# Mutations in a minibinder against the GreA/GreB C-terminal domain

The target was the C-terminal domain of a bacterial GreA/GreB transcription elongation factor.

Target sequence: MESLNKALVLAHIQKTLDEELAVLTRGARASFAAATDPDSRAENKYDTRTLEASYVARGQAQRVQELQSAIHLFQALTQETSSSPSIQLGSFILLDEDQYYFMGPGAGGTEITLDGKEILVITPASPLGKKLMGKRVGDRVEHRPGMGFRITLVE

Starting binder sequence: SMSYEERLQAAMEALKILLLVAKDQIPGPDGPEKRAEFMALVERFRNSFPGDPRADELIREIEEAL

All structures and binding outcomes here are computed predictions, and none has been tested by experiment.

## Step 1: L15V

Leu15, in the binder's first helix, lay against target Phe32 and was changed to valine. The predicted binding outlook for L15V was negative, and the starting design remained the parent.

Val15 still touched Phe32, and binder Glu13 gained a hydrogen bond to target Gln62. Shorter, β-branched valine may have covered the aromatic ring less well, and it is generally less suited to helices than leucine.

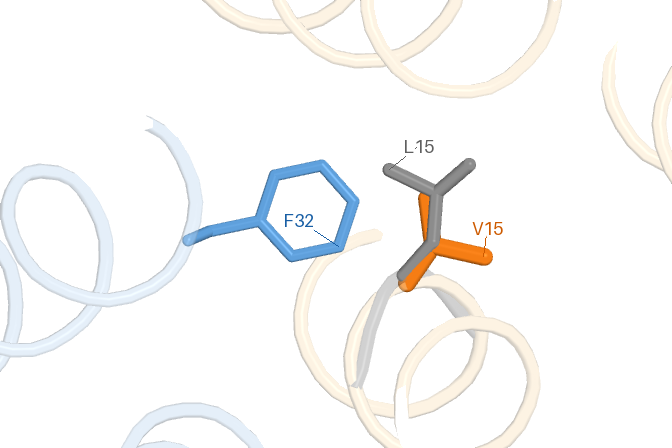
L15V beside target Phe32, with the old side chain in gray, the new one in orange and target residues in blue. Here and below, any dashes link polar atoms that lie close in one sampled model; the text goes by what most predictions agree on, which may be fewer bonds.

## Step 2: I17E

Binder Ile17, in helix 1, rested on target Ala61, Gln62 and Gln65 and was replaced by glutamate. The predicted interface was about as good as the parent's, and the mutation was not kept.

Glu17 retained Ala61 and Gln65 but lost Gln62. Binder Leu18 exchanged target Phe32 for Ala61, while binder Leu20 and Val21 reached Gln65. This partly polar patch apparently tolerated a charge, perhaps because neighboring residues compensated.

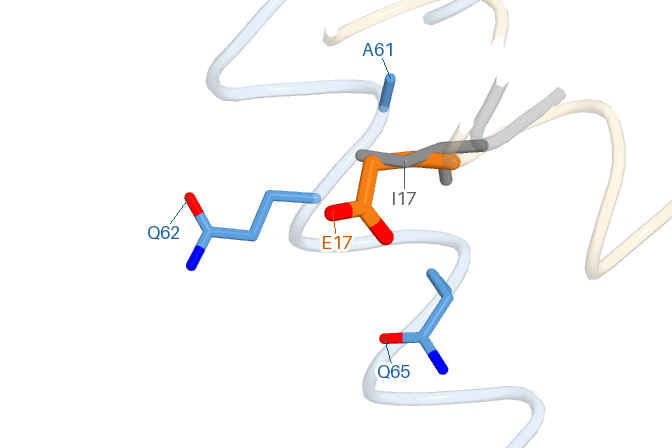
I17E with target Ala61, Gln62 and Gln65.

## Step 3: E37D

Glu37, in binder helix 2, formed a salt bridge with target Arg29 and was shortened to aspartate. With E37D, predicted binding was comparable, and the parent was retained.

Asp37 only grazed Arg29, while binder Ala14 and Leu18 picked up target Arg58 and Ala61, respectively. The salt bridge probably contributed little, as is common for ion pairs that compete with water.

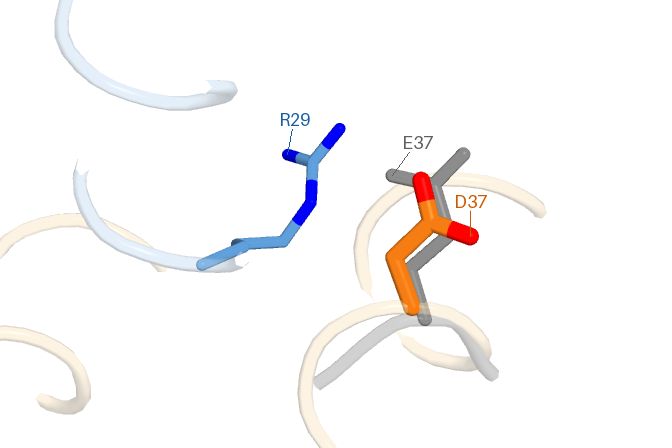
E37D with target Arg29.

## Step 4: Y4H

Binder Tyr4, near the start of helix 1, lightly brushed target Ala42 and was changed to histidine. The binding outlook was predicted to be neutral, so Tyr4 stayed.

His4 made no lasting contact with the target. The binder's Ala14 and Leu18 again reached target Arg58 and Ala61, and its Arg7 lost target Leu51. Position 4 seemed too peripheral for this exchange of rings to matter.

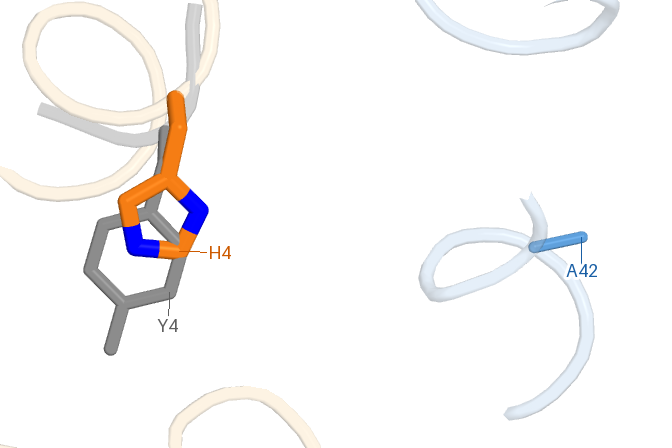
Y4H with target Ala42.

## Step 5: K23L

Lys23, in binder helix 1, had no persistent target contact and was replaced by leucine. The modelled interface was on a par with the parent's, and K23L was set aside.

Leu23 did not engage the target either, so its hydrophobic surface presumably found no partner. The same new contacts of binder Ala14 and Leu18 appeared, along with a backbone hydrogen bond from binder Asn47 to target Arg41, without evident benefit.

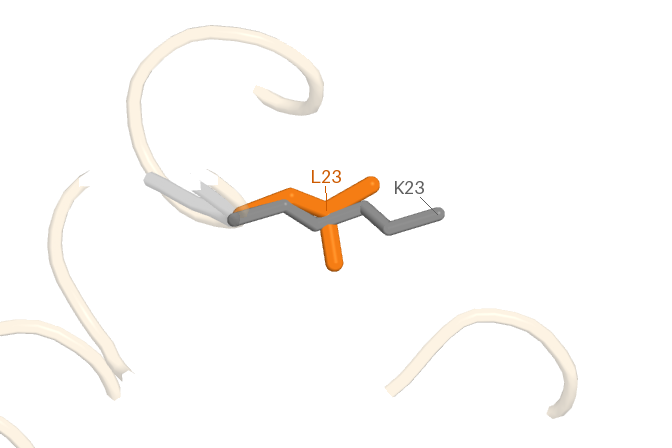
K23L, with no target residue near enough to be drawn.

## Step 6: A11Y

Binder Ala11, in helix 1, made only glancing contact with target Phe32 and was enlarged to tyrosine. With this mutation, binding was expected to be poorer, and it was discarded.

Tyr11 touched target Phe32, Ala35, Thr36 and Ser54 and hydrogen-bonded to the Ala35 backbone, while binder Gln25 bonded to target Arg29. However, binder Leu18 lost Phe32 and binder Ser48 lost Thr36 altogether. The large ring may have made its contacts by disturbing the surrounding fit.

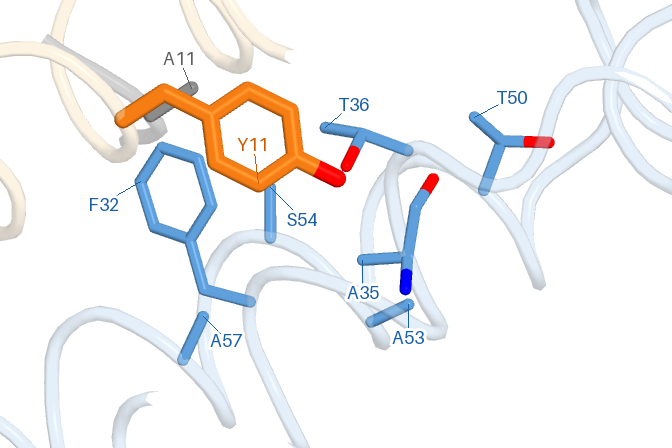
A11Y with target residues including Phe32, Ala35, Thr36 and Ser54.

## Step 7: E37W

Binder Glu37, the helix 2 partner of target Arg29, was changed to tryptophan. The computed binding outlook was unfavorable, and the parent kept its glutamate.

Trp37 lay against Arg29 without a salt bridge, and binder Ala14 and Leu18 once more gained target Arg58 and Ala61. Aspartate had given up the bridge at no apparent cost, so the likelier problem was the indole's bulk or the missing negative charge at this polar site.

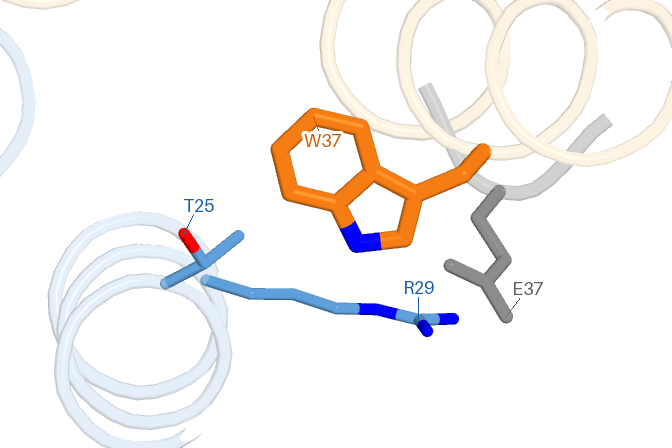
E37W with target Thr25 and Arg29.

## Step 8: Y4F

Binder Tyr4, in marginal contact with target Ala42, was changed to phenylalanine, removing its hydroxyl. The predicted interface roughly matched the parent's, and Y4F was not adopted.

Phe4 had no stable target contact, and the other contacts were unchanged. Together with Y4H, this suggested that the tyrosine hydroxyl added little to the interface.

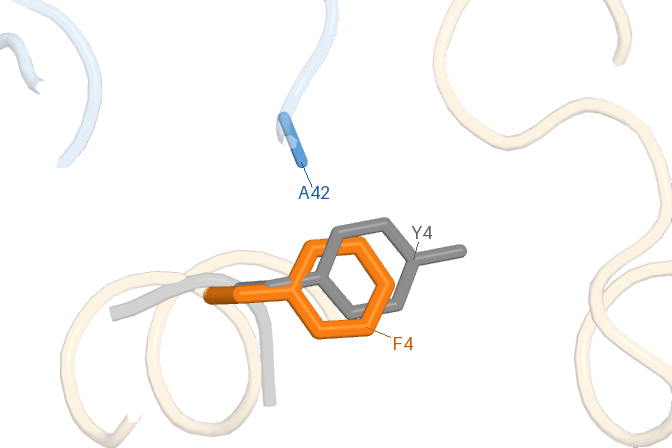
Y4F with target Ala42.

## Step 9: A10N

Ala10, in binder helix 1, sat against target Ser54, Tyr55 and Arg58 and was replaced by asparagine. With A10N, binding was predicted to be better, and this design became the parent.

Asn10 kept all three contacts and added hydrogen bonds to Ser54 and Arg58. Binder Arg7 bonded to the target's Ala35 backbone, and binder Ala14 reached target Ala57. Binder Glu13 traded its Arg58 salt bridge for a hydrogen bond to target Gln62. The binder also lost Leu18's contact with target Phe32 and Ser48's bond to target Thr36. The gain probably came from a compact amide that satisfied nearby polar groups, which a methyl group cannot do.

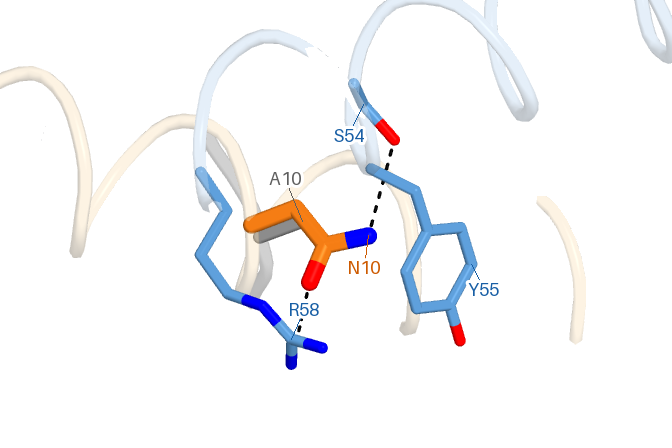
A10N with target Ser54, Tyr55 and Arg58.

## Step 10: R44Y

Binder Arg44, in helix 2, contacted target Ala33 and Thr36, hydrogen-bonding to Thr36 and to the Ala33 backbone. It was changed to tyrosine. The predicted binding outlook was neutral, and the A10N parent stood.

Tyr44 lost those bonds but spread across target Ala33, Thr36 and the loop residues Asp37 and Pro38. Binder Arg7 and Ala14 lost their recent contacts with target Ala35 and Ala57. Broader packing may have offset the lost bonds, or the position may simply have mattered little.

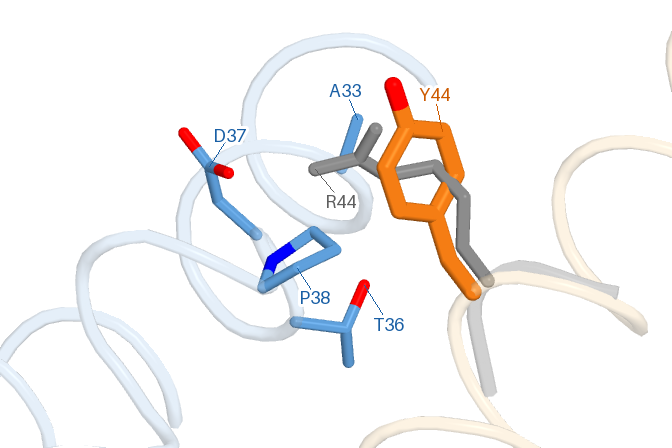
R44Y with target Ala33, Thr36, Asp37 and Pro38.

## Step 11: L20S

Leu20, in binder helix 1, made a backbone hydrogen bond to target Gln68 and was replaced by serine. The interface was predicted to be better than the parent's, and L20S was carried forward with A10N.

Ser20 kept the backbone bond and added a side-chain bond to Gln68. The binder's Glu6, Ile17 and Leu18 gained target Leu51, Val64 and Phe32, respectively, while its Arg7 and Ala14 lost target Ala35 and Ala57. A small hydroxyl side chain likely suited the glutamine amide and may have let the helix settle more closely.

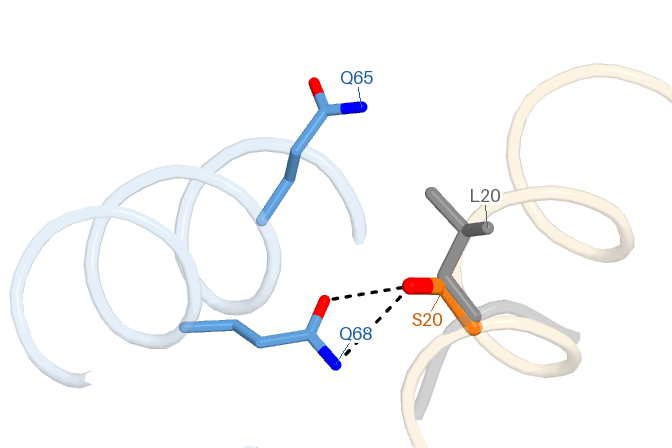
L20S with target Gln65 and Gln68.

## Step 12: S20I

Binder Ser20, with its two hydrogen bonds to target Gln68, was changed to isoleucine. With S20I, the modelled binding was poorer, so serine was retained.

Ile20 lost both bonds and only skimmed target Gln65 and Gln68. The surrounding gains and losses of the previous step were reversed, and binder Val21 reached target Val64. Both leucine and isoleucine had now fared worse than serine, supporting a preference for a small polar residue beside these glutamines.

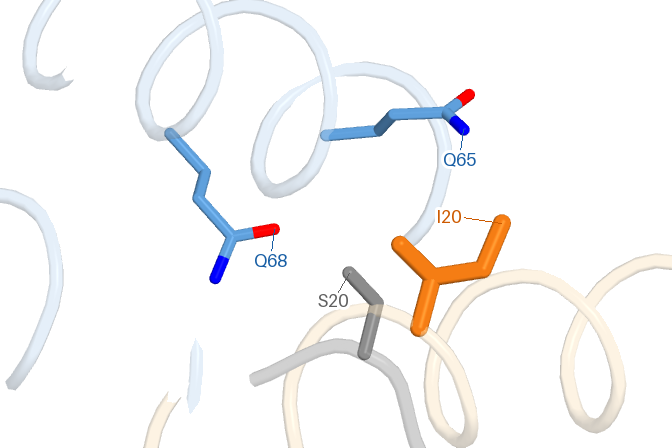
S20I with target Gln65 and Gln68.

## Step 13: R7K

Binder Arg7, in helix 1, lay along target Thr50, Leu51 and Ser54 and was replaced by lysine. The binding outlook was computed to be neutral, and arginine stayed.

Lys7 preserved all three contacts and added a salt bridge to target Asp47 and a hydrogen bond to Thr50. Either long basic side chain appeared able to cover this patch, and the added polar bonds may only have repaid the cost of displacing water.

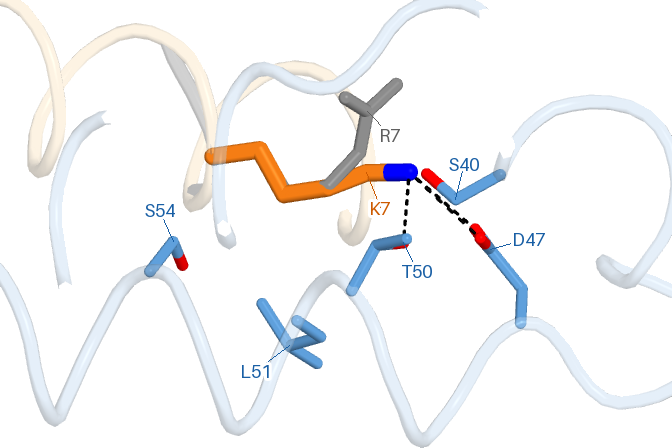
R7K with target residues including Asp47, Thr50, Leu51 and Ser54.

## Step 14: N10F

In the current parent, binder Asn10 hydrogen-bonded to target Ser54 and nestled against Ser54, Tyr55 and Arg58. It was changed to phenylalanine. The predicted interface was worse than the parent's, and the mutation was dropped.

The binder shifted on the target, leaving Phe10 in faint contact with target Ser31, Ala35 and Arg58. Binder Glu6 lost its hydrogen bond to target Tyr55, and binder Arg7 moved from target Thr50 and Leu51 to Ala35. Binder Ala11 and Ile17 met target Phe32 and Ala28. A site that accepted alanine and favored asparagine probably lacked room for the ring.

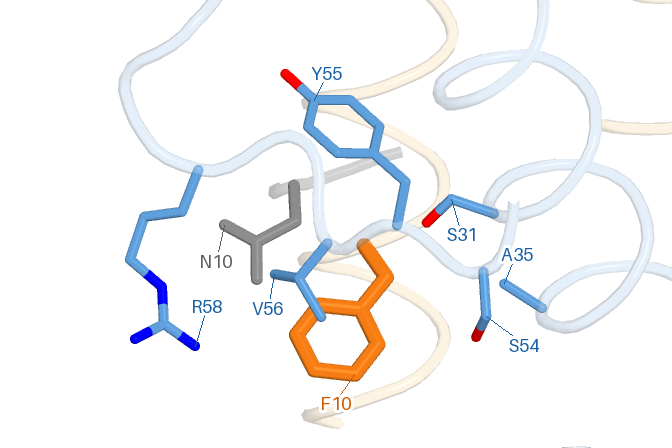
N10F with target residues including Ser31, Ala35, Ser54, Tyr55 and Arg58.

## Step 15: R44P

Binder Arg44, hydrogen-bonded from helix 2 to target Ala33 and Thr36, was replaced by proline. With R44P, binding was expected to be comparable, and the parent was unchanged.

Pro44 scarcely reached Thr36. Binder Leu18 moved from target Phe32 to Ala28, and binder Glu37 lay against target Arg29. Arginine's bonds thus appeared dispensable even without tyrosine's extra packing. The contacts did not explain why proline, which usually disrupts helices, was tolerated.

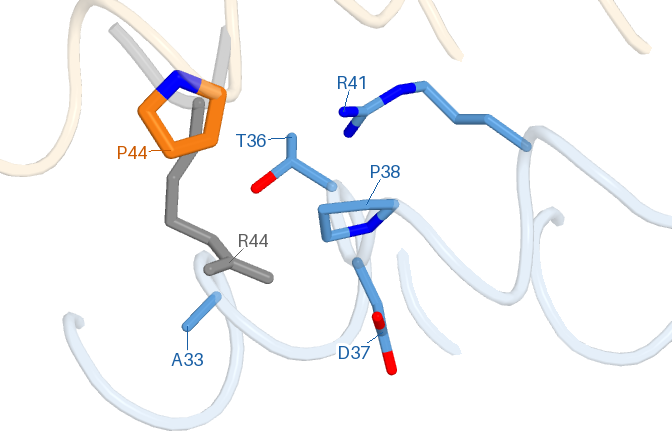
R44P with target residues including Ala33 and Thr36.

## Step 16: E37D

Binder Glu37, still paired with target Arg29, was again shortened to aspartate, now alongside A10N and L20S. The predicted binding outlook was neutral, and Glu37 was kept.

Asp37 hardly touched Arg29, and no other contact changed. With nothing gained elsewhere to compensate, this strengthened the inference that the salt bridge was not essential.

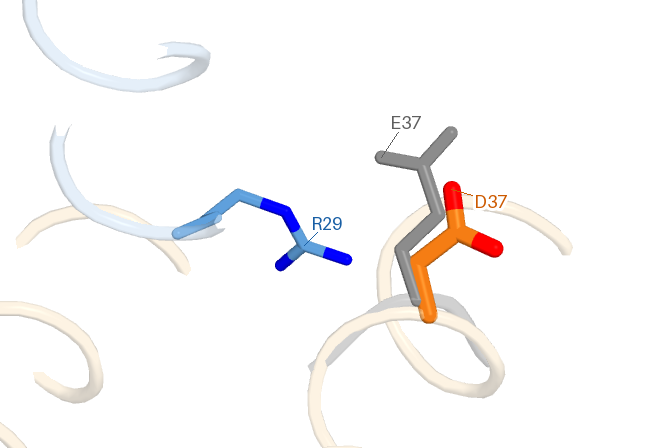
E37D with target Arg29.

## Step 17: R44Q

Binder Arg44, which touched and hydrogen-bonded to target Ala33 and Thr36, was changed to glutamine. The computed interface was about equal to the parent's, and R44Q was not retained.

Gln44 bonded to both backbones and to the Thr36 side chain, and kept contact with Ala33, which binder Leu41 now also reached. A neutral amide could therefore supply similar bonds, although the tyrosine and proline results suggested that little depended on them.

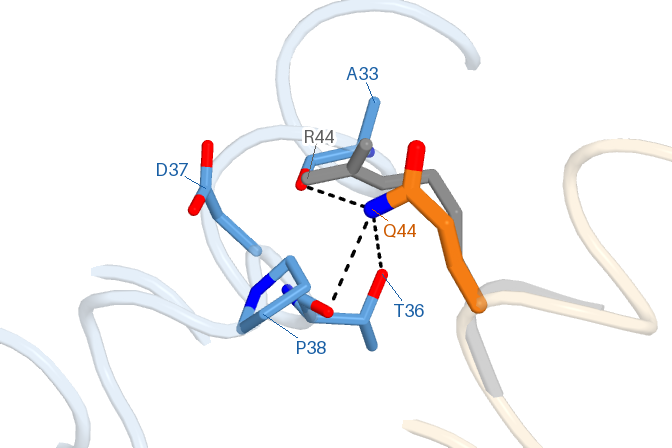
R44Q with target Ala33, Thr36, Asp37 and Pro38.

## Step 18: S48E

Ser48, in binder helix 2, touched target Thr36 and hydrogen-bonded to its backbone. It was replaced by glutamate. With S48E, predicted binding was similar, and the parent kept serine.

Glu48 still touched Thr36 and extended to form a salt bridge with target Arg41. The bond to the Thr36 backbone disappeared, as did binder Leu18's contact with target Phe32. These gains and losses plausibly cancelled.

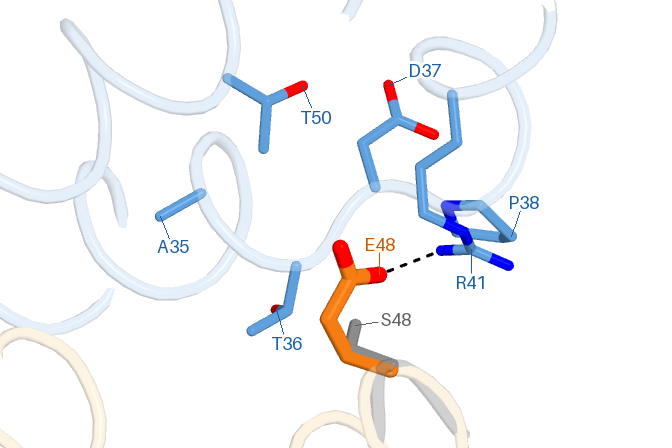
S48E with target residues including Thr36 and Arg41.

## Step 19: L18F

Binder Leu18, in helix 1, rested against target Phe32 and was changed to phenylalanine. The modelled binding outlook was neutral, and L18F was not taken forward.

Phe18 kept Phe32 and also reached target Ala28, Arg29 and Ala61. There was apparently room for a larger hydrophobic group, but the contacts did not show why wider coverage brought no gain.

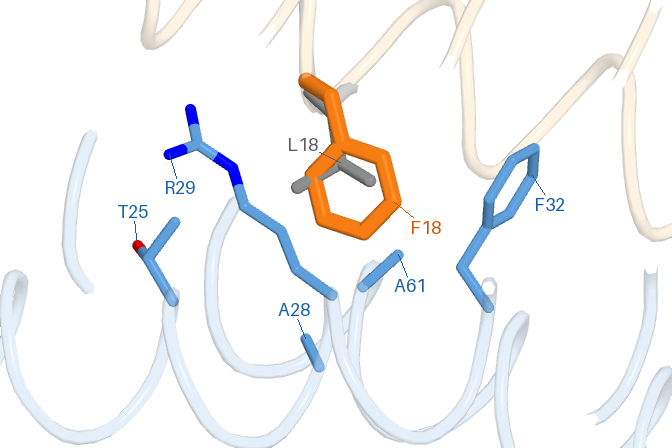
L18F with target residues including Ala28, Arg29, Phe32 and Ala61.

## Final design

The best design, from step 11, carried A10N and L20S. Its interface was modelled with confidence and was predicted to be far better than that of the starting binder.

Final binder sequence: SMSYEERLQNAMEALKILLSVAKDQIPGPDGPEKRAEFMALVERFRNSFPGDPRADELIREIEEAL

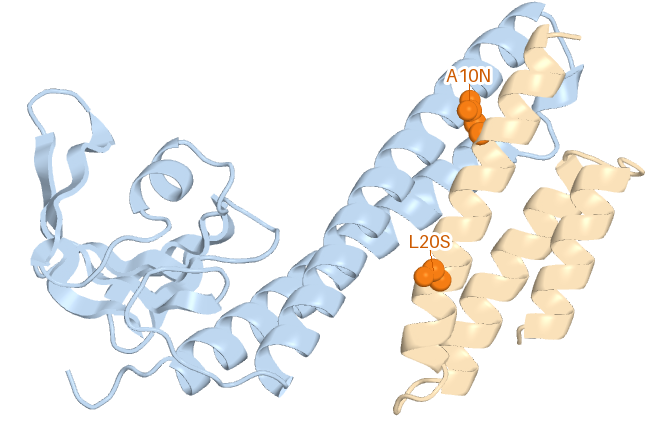
The final complex, with the target in pale blue, the binder in pale orange and the side chains that differ from the start as orange spheres.

## What the predictions favored

The predictions favored a hydrophobic cluster around target Phe32, with compact polar residues along binder helix 1. The cluster comprised binder Ala14, Leu15, Leu18, Leu41 and Phe45. Leucine was preferred to valine at position 15, position 18 accepted leucine or phenylalanine, and the other three were not varied.

Both improvements came from small hydrogen-bonding side chains: binder Asn10 facing target Ser54, Tyr55 and Arg58, and binder Ser20 facing target Gln68. Around them, a long basic residue at position 7 covered target Thr50, Leu51 and Ser54, and Ile17 or Glu17 met target Ala61 and Gln65. Binder Glu6, Glu13 and Asp24, which were not varied, hydrogen-bonded to target Tyr55, to Gln62, and to Gln68 and His72, respectively.

Binder positions 4, 23, 44 and 48 tolerated every substitution tried, and position 37 accepted either acidic residue. The predictions argued against phenylalanine at position 10, tyrosine at 11, tryptophan at 37 and bulky aliphatic residues at 20. Extra salt bridges or wider contact alone did not improve predicted binding, which responded best to small polar groups placed beside a hydrogen-bonding partner.